Reading a charged surface: substitutions in a nanobody against a winged helix-turn-helix regulator

The chemical problem at this site is charge. Arginines and aspartates sit side by side on the target's surface, with only a few nonpolar residues between them, so a binder has to match each charge with its opposite and still find somewhere to bury its greasy side chains. The target was a winged helix-turn-helix transcriptional regulator from Bacillota, a family best known for binding DNA. The binder was a nanobody, which meets its target through three loops, CDR1 to CDR3. The structures and the binding outcomes described here were all computed; nobody measured them.

Target sequence: MHLAEDAASSIHSQPGGIYSVGDIAVDVDRHEVTLAGKRVELTPKEFELLLAFVKNPGKVLTRDFLLDTIWGYDFYGDTRVVDVHVSHLRDKIEEDPVSPRYLKTVRGVGYKLECA

Starting nanobody: QVQLQESGGGLVQAGGSLRLSCAASGHTFIIKAMGWFRQAPGKEREFVGAIYLKTGTTSYADSVKDRFTISRDNAKNTVYLEMNNLKPEDTAVYYCAAAKYIPGYLDEEEWYDYWGQGTQVTVSS

In silico complex, binder last:
């Protein structure tokens, strides 16, 4: 039965459920985020957003993918909610949100998280 | 609600200088960026420059980069555009714009939700 082989294998995790990109560390089990060792307080949606990115380092995630993954495929609100949350997340993890070190915009496509 | 009022436009000779002001009123605490766009007769509106209010980071169109400077007075909710070495091609209506968030780049017009009425700048040769 190859149904038993459908384990989720695309997730990049560290021992203890910690994902890291540069100075950013996300501890899934504790719902904790640190930047260069210092605690960063995120809302639940900001945490989900950052987690999606640290699980996909360097990969461009489209607005539609993020909307469906975080708000659900049946979301009827303003689809700019993704962009608003990216902006809010940058305010907390970037020294200069309009010249980001980590969470970058790919014009016309979406966003990606990477250590430059 | 946010209202924007430009001032300082007028007629100036080529090579001259002019300073535009944009005063924001209303719920100004929601604004993260302010910028300037311009529209010359028969052309589409184009980006001039903008500033991210928290950090003071600026961005400019290549055509104005070494001649125009944006500054801010956060206490007065006012942004300025200092225009030096003006050229006839700088003739346009200049619009102030403000954004609640910038998820992309400062030069992307789509993020600017609040707009002033515009002020005419005319540069004679």
């Amino acid at each position: 039965m190859h149904l038993a082989e459908d384990a989720a294998s695309s997730i990049h995790s560290q021992p203890g459920g910690i994902y890291s990109v540069g100075d950013i560390a996300v501890d899934v089990d504790r719902h904790e985020v640190t930047l260069a060792g210092k605690r960063v307080e995120l809302t639940p949606k900001e945490f989900e957003l950052l987690l999606a990115f640290v699980k996909n380092p360097g990969k461009v995630l489209t607005r539609d993918f993020l909307l469906d993954t975080i708000w659900g495929y049946d979301f009827y609100g303003d689809t700019r909610v993704v962009d608003v949350h990216v902006s809010h997340l940058r305010d907390k993890i970037e020294e200069d949100p309009v010249s980001p070190r980590y969470l970058k915009t790919v014009r016309g496509v979406g966003y990606k998280l990477e250590c430059a | 609600q946010v209202q924007l009022q430009e001032s300082g436009g007028g007629l100036v000779q080529a090579g001259g200088s002019l300073r535009l002001s944009c005063a924001a009123s209303g719920h100004t605490f929601i604004i993260k960026a302010m910028g300037w766009f311009r529209q010359a007769p028969g052309k589409e509106r184009e980006f001039v420059g903008a500033i991210y209010l928290k950090t003071g980071t600026t961005s400019y169109a290549d055509s104005v980069k070494d001649r125009f400077t944006i500054s801010r007075d956060n206490a007065k909710n006012t942004v300025y555009l200092e225009m030096n070495n003006l050229k006839p091609e700088d003739t346009a209506v200049y619009y102030c714009a403000a954004a609640k968030y910038i998820p992309g780049y400062l030069d992307e017009e789509e993020w600017y939700d609040y707009w002033g009425q515009g002020t005419q700048v005319t540069v004679s040769s």

Residues were numbered straight along each chain, not by an antibody scheme. In the starting model, the binder's K32 in CDR1 paired with the target's D91. Y52 and T57 in CDR2 reached D91, D96, P97 and V98. The long CDR3 did the rest: Y101, P103, Y105 and W111 lay among R80, D83, V84, S87, T105, R107 and Y111, while D107 and E108 faced R107 and D113 faced R80. A mutant became the working design only if it was predicted to bind better; otherwise the next one began from the same place.

The first mutant carried T57S, in CDR2. It brought a large predicted loss. T57 had hydrogen-bonded to the target's D96 and packed against D96 and V98, whereas the model could not place S57 with confidence. Serine keeps the hydroxyl but lacks threonine's methyl group, so lost nonpolar contact may have contributed, though that seems a small cause for so large an effect.

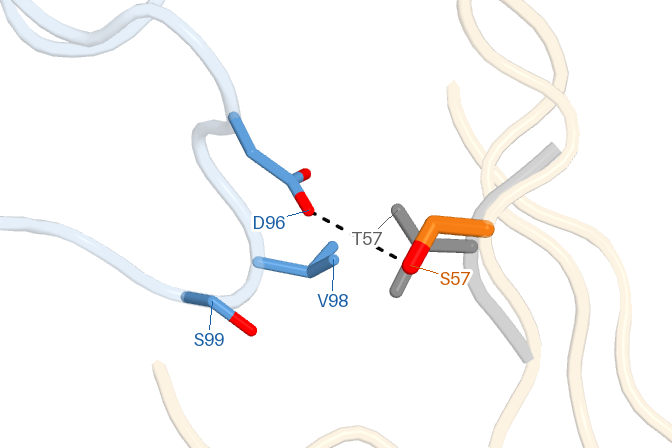
T57S in close-up, with the old side chain gray, the new one orange, and the target's D96, V98 and S99 blue. Each close-up shows one of several predicted models, with close polar atoms joined by dashes; the text goes by what most predictions agree on, which may be fewer bonds.

The second mutant kept T57S and added P103D, in CDR3. The predicted loss was again large. P103 had packed on the target's D83 and Y111, and its backbone had hydrogen-bonded to R90 and T105; neither new residue was placed reliably. The pair alone could not say how much each substitution contributed.

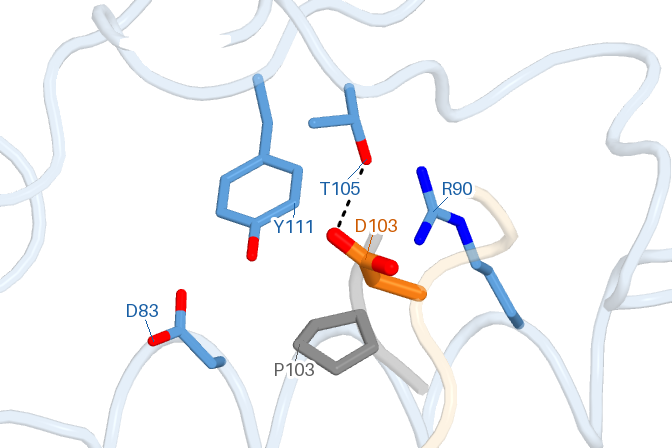
P103D in close-up, with the target's D83, R90, T105 and Y111.

Next, P103D was made by itself. It too was a large predicted loss, so this substitution was harmful without any help from position 57. The model lost its firm placement of the loop residue against D83 and Y111. A likely reason is that a charged side chain had replaced a compact, nonpolar one.

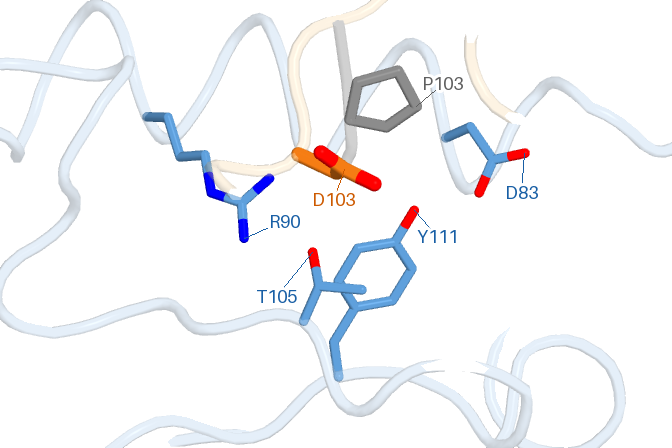
P103D as a single substitution, beside the target's D83, R90, T105 and Y111.

The next mutant was Y105W, an exchange of one aromatic for another in CDR3. It was predicted to bind far worse. The side chain of Y105 had hydrogen-bonded to the backbone of the target's T105 and packed on T105 and R107, and no trustworthy position emerged for W105. Tryptophan's greater bulk may have been too much for this spot.

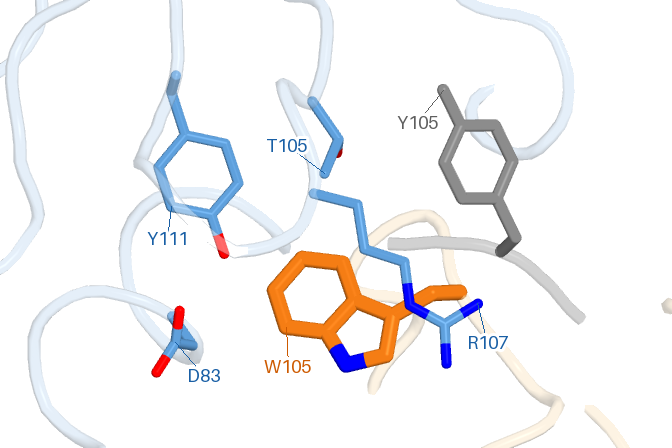
Y105W in close-up, with the target's D83, T105, R107 and Y111.

T55I came next, joined to T57S. The prediction fell steeply. T55 had made only light contact with the target's E95, D96 and P97, while T57 held the bond to D96. Since T57S was damaging by itself, this mutant left the effect of T55I unknown.

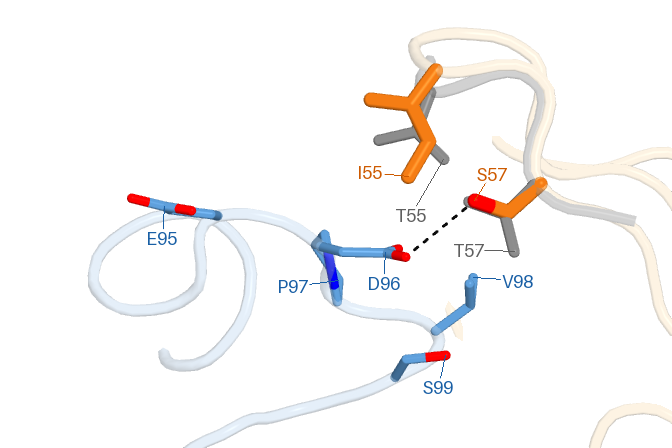
T57S and T55I in close-up, with the target's E95, D96, P97, V98 and S99.

Then Y101T replaced an aromatic residue in CDR3 with a small polar one. A large predicted loss followed. Y101 had hydrogen-bonded to the target's R80 and packed on R80, V84 and S87. Threonine has no ring and far less surface, which probably cost much of that packing; the model gave T101 no dependable position.

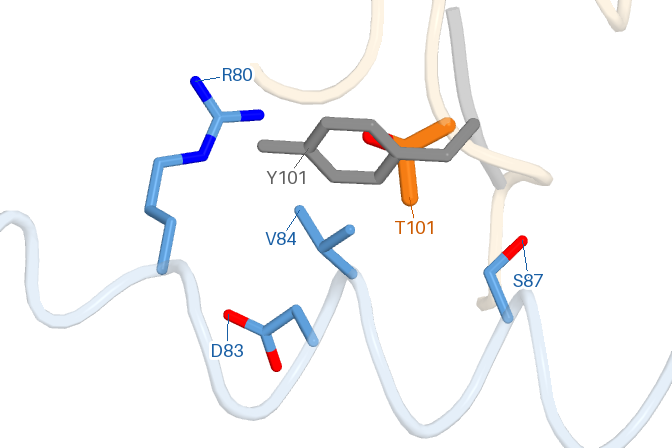
Y101T laid onto the earlier design's pose, with the target's R80, D83, V84 and S87.

Y101F+Y105R changed two CDR3 tyrosines at once, and the mutant was predicted to be much weaker. Phenylalanine keeps the ring at 101 but not the hydroxyl, and arginine at 105 sets a positive charge near the target's own R107. That repulsion is a plausible cause, but the two effects could not be separated.

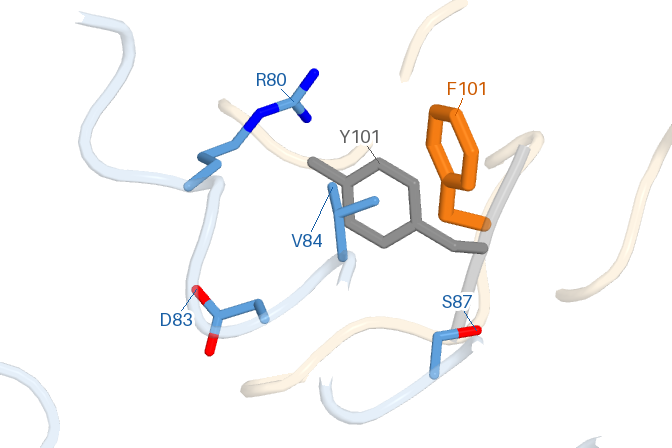
Y101F in close-up, with the target's R80, D83, V84 and S87.

T55N, in CDR2, was tried as a single substitution. Its predicted loss was large. T55 had only brushed E95, D96 and P97, so the contacts do not explain why asparagine should have cost so much. The model simply lost confidence in where it sat.

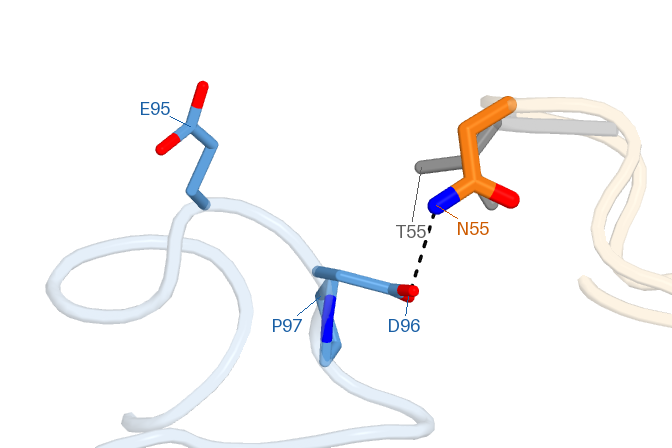
T55N in close-up, with the target's E95, D96 and P97.

The following mutant, Y101H+P103T, altered two neighboring parts of CDR3. Here again the predicted drop was large. Y101's contacts with R80, V84 and S87 and P103's with D83, Y111, R90 and T105 were no longer modelled with confidence. Histidine is smaller and more polar than tyrosine, which may have weakened the packing, but the blame could not be divided.

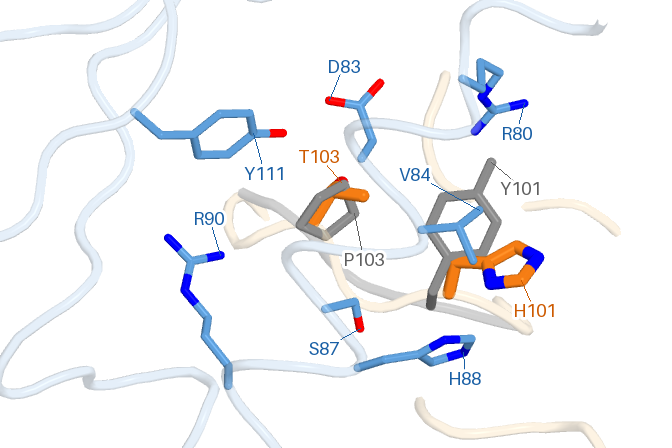
P103T and Y101H laid onto the earlier design's pose, with the target's R80, D83, V84, S87, H88, R90 and Y111.

G104D gave the smallest residue in CDR3 a negative charge. The mutant was predicted to do far worse. G104 had lain lightly against the target's R90 and T105. An acid near an arginine might have looked promising, so the contacts leave this result unexplained.

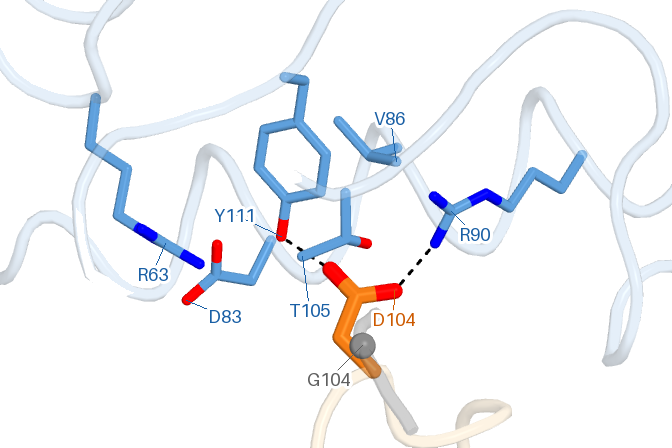
G104D in close-up, with the target's R63, D83, V86, R90, T105 and Y111.

Y101H returned, this time with P103A. The result was another large predicted loss, with neither residue confidently placed. Alanine is nonpolar like proline but smaller, so some contact with D83 and Y111 may have gone. With Y101H present in both mutants, neither showed what position 103 did alone.

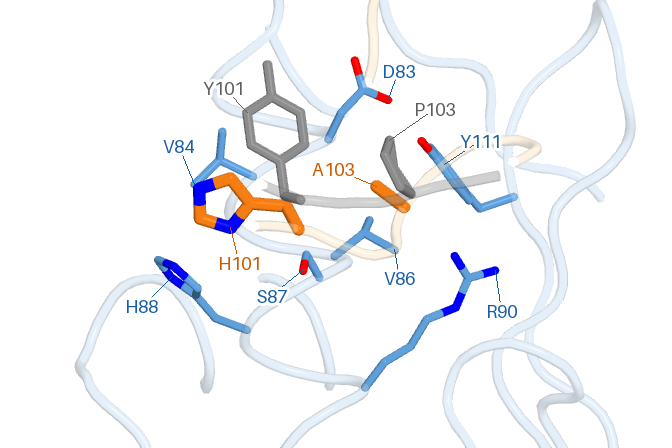
P103A and Y101H in close-up, with the target's D83, V84, V86, S87, H88, R90 and Y111.

P103T+D107R then paired the loop's proline with one of its acids. A severe loss was predicted. The binder's D107 had formed a salt bridge with the target's R107; arginine there would set like charge against like, a probable contributor. P103T may also have done harm, and this mutant could not tell them apart.

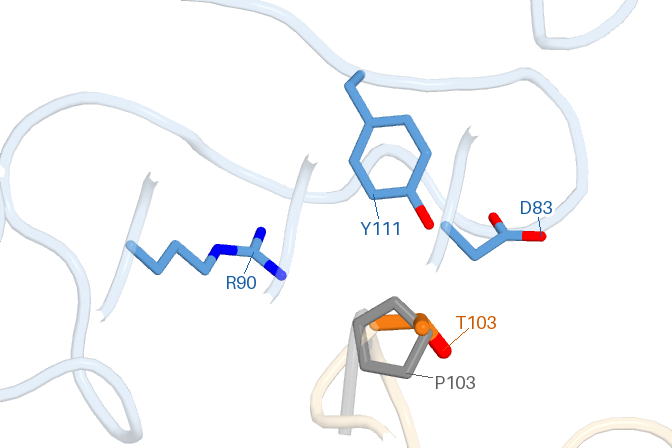
P103T in close-up, with the target's D83, R90 and Y111.

I102T+G104N put two polar side chains into CDR3. This was a predicted gain, and the mutant became the working design. I102 had packed on the target's V98; T102 instead hydrogen-bonded to D91, bonded to S87 through its backbone, and packed on P97. N104 bonded to R90 and Y111 and packed on T105 and Y111, where glycine had offered almost nothing. W111 also gained packing on S87. There were costs: Y52 lost its bond to D91, T57 its packing on D96, and P103 its packing on D83. Polar side chains probably suited this polar surface, but the gain belonged to the pair.

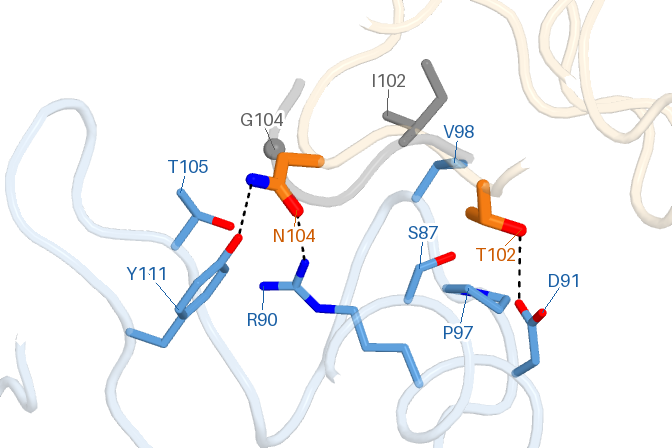
I102T and G104N in close-up, with the target's S87, R90, D91, P97, V98, T105 and Y111.

Y105F removed a single hydroxyl from the new working design. It gave a further predicted gain and was carried forward. The side chain's bond to the backbone of the target's T105 disappeared, but the ring still packed on T105 and R107, and the binder's N104 picked up a hydrogen bond to T105. It seems the ring mattered more here than the hydroxyl.

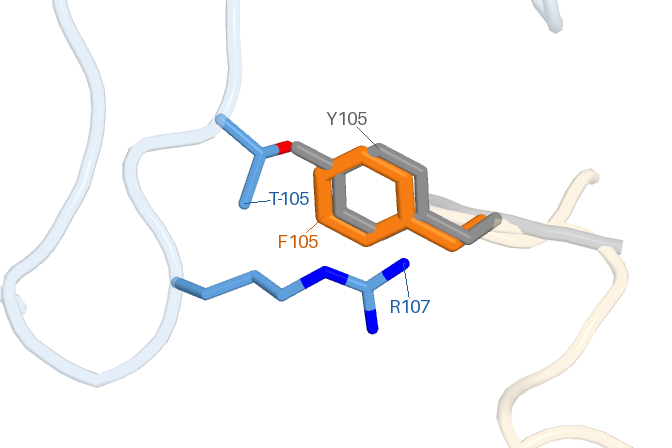
Y105F in close-up, with the target's T105 and R107.

P103R revisited the proline, which by now only grazed the target's V98. The predicted loss was large. As with aspartate earlier, a charged side chain had replaced a compact nonpolar one, and that may be the common fault. R103 had no reliable modelled position.

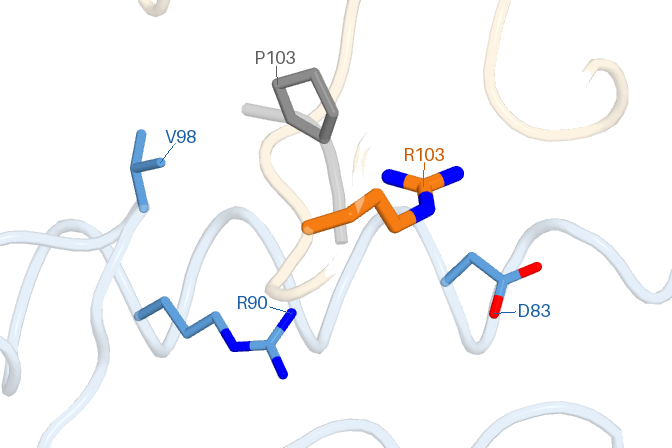
P103R in close-up, with the target's D83, R90 and V98.

T102I+F105H restored the original isoleucine and swapped the phenylalanine for histidine. The mutant was predicted to be far weaker. T102's bonds to S87 and D91, and F105's packing on T105 and R107, were no longer confidently modelled. Isoleucine cannot make a side-chain hydrogen bond, and histidine is smaller and more polar than phenylalanine; either change could have mattered.

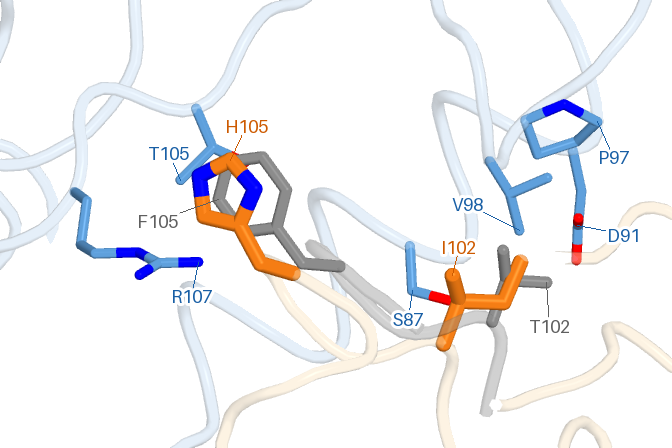
T102I and F105H in close-up, with the target's S87, D91, P97, V98, T105 and R107.

F105R tested arginine at this position by itself. It produced a large predicted loss. F105 had packed on the target's T105 and R107, and a positive charge facing R107 probably met repulsion while the aromatic ring was lost.

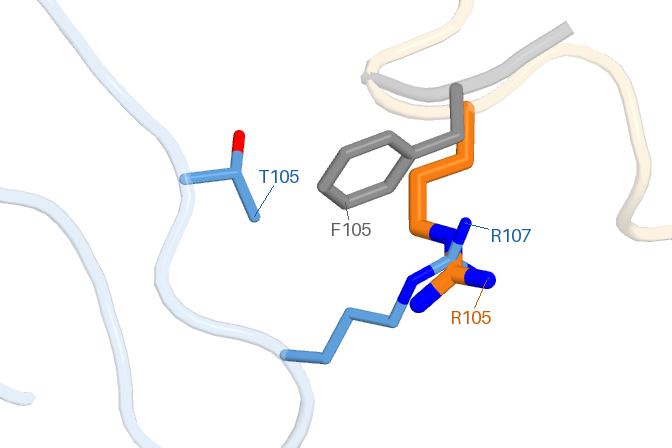
F105R laid onto the earlier design's pose, with the target's T105 and R107.

F105Y+W111Y put the tyrosine back at 105 and shrank the tryptophan at 111. A large predicted loss resulted, and the working design stood. W111 had packed on the target's D83 and S87, and tyrosine offers less surface for that. Returning the hydroxyl at 105 also undid an earlier predicted gain, so the loss cannot be pinned on W111Y.

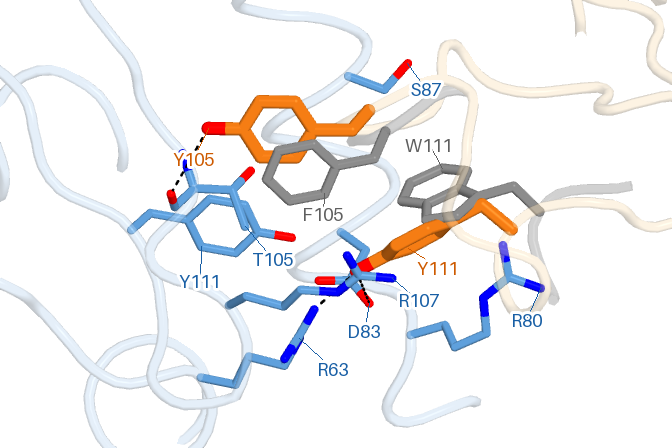
W111Y and F105Y in close-up, with the target's R63, R80, D83, S87, T105, R107 and Y111.

The best design overall was therefore the starting nanobody with I102T, G104N and Y105F, predicted to bind far better than the start.

Final nanobody: QVQLQESGGGLVQAGGSLRLSCAASGHTFIIKAMGWFRQAPGKEREFVGAIYLKTGTTSYADSVKDRFTISRDNAKNTVYLEMNNLKPEDTAVYYCAAAKYTPNFLDEEEWYDYWGQGTQVTVSS

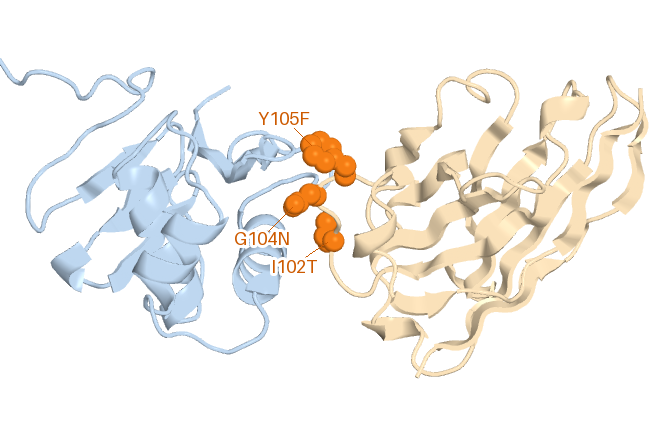
The whole final complex, with the target pale blue, the binder pale orange, and the side chains that differ from the start shown as orange spheres.

What does this target want from a binder? The predictions favor opposite charges: K32 for the target's D91, D107 and E108 for its R107, and D113 for its R80. Only D107 was tested, and only alongside P103T. In CDR2, they favor threonine at 57, since serine alone was costly, and at 55, where asparagine alone was too; in the final model both threonines bonded to D96, while Y52 packed on P97 and V98.

In CDR3, they favor a large aromatic at 101, where threonine alone failed, though phenylalanine and histidine were tried only in company. Threonine at 102 and asparagine at 104 worked as a pair, and aspartate at 104 is one to avoid. Position 105 favors phenylalanine: tryptophan and arginine each failed alone. Position 103 favors proline over either charge, with threonine and alanine never tested alone. Tryptophan at 111 looks worth keeping, but its one replacement came with a second change. The broad lesson is to match charge with charge, offer small polar groups where the surface can bond to them, and keep rings where they already pack.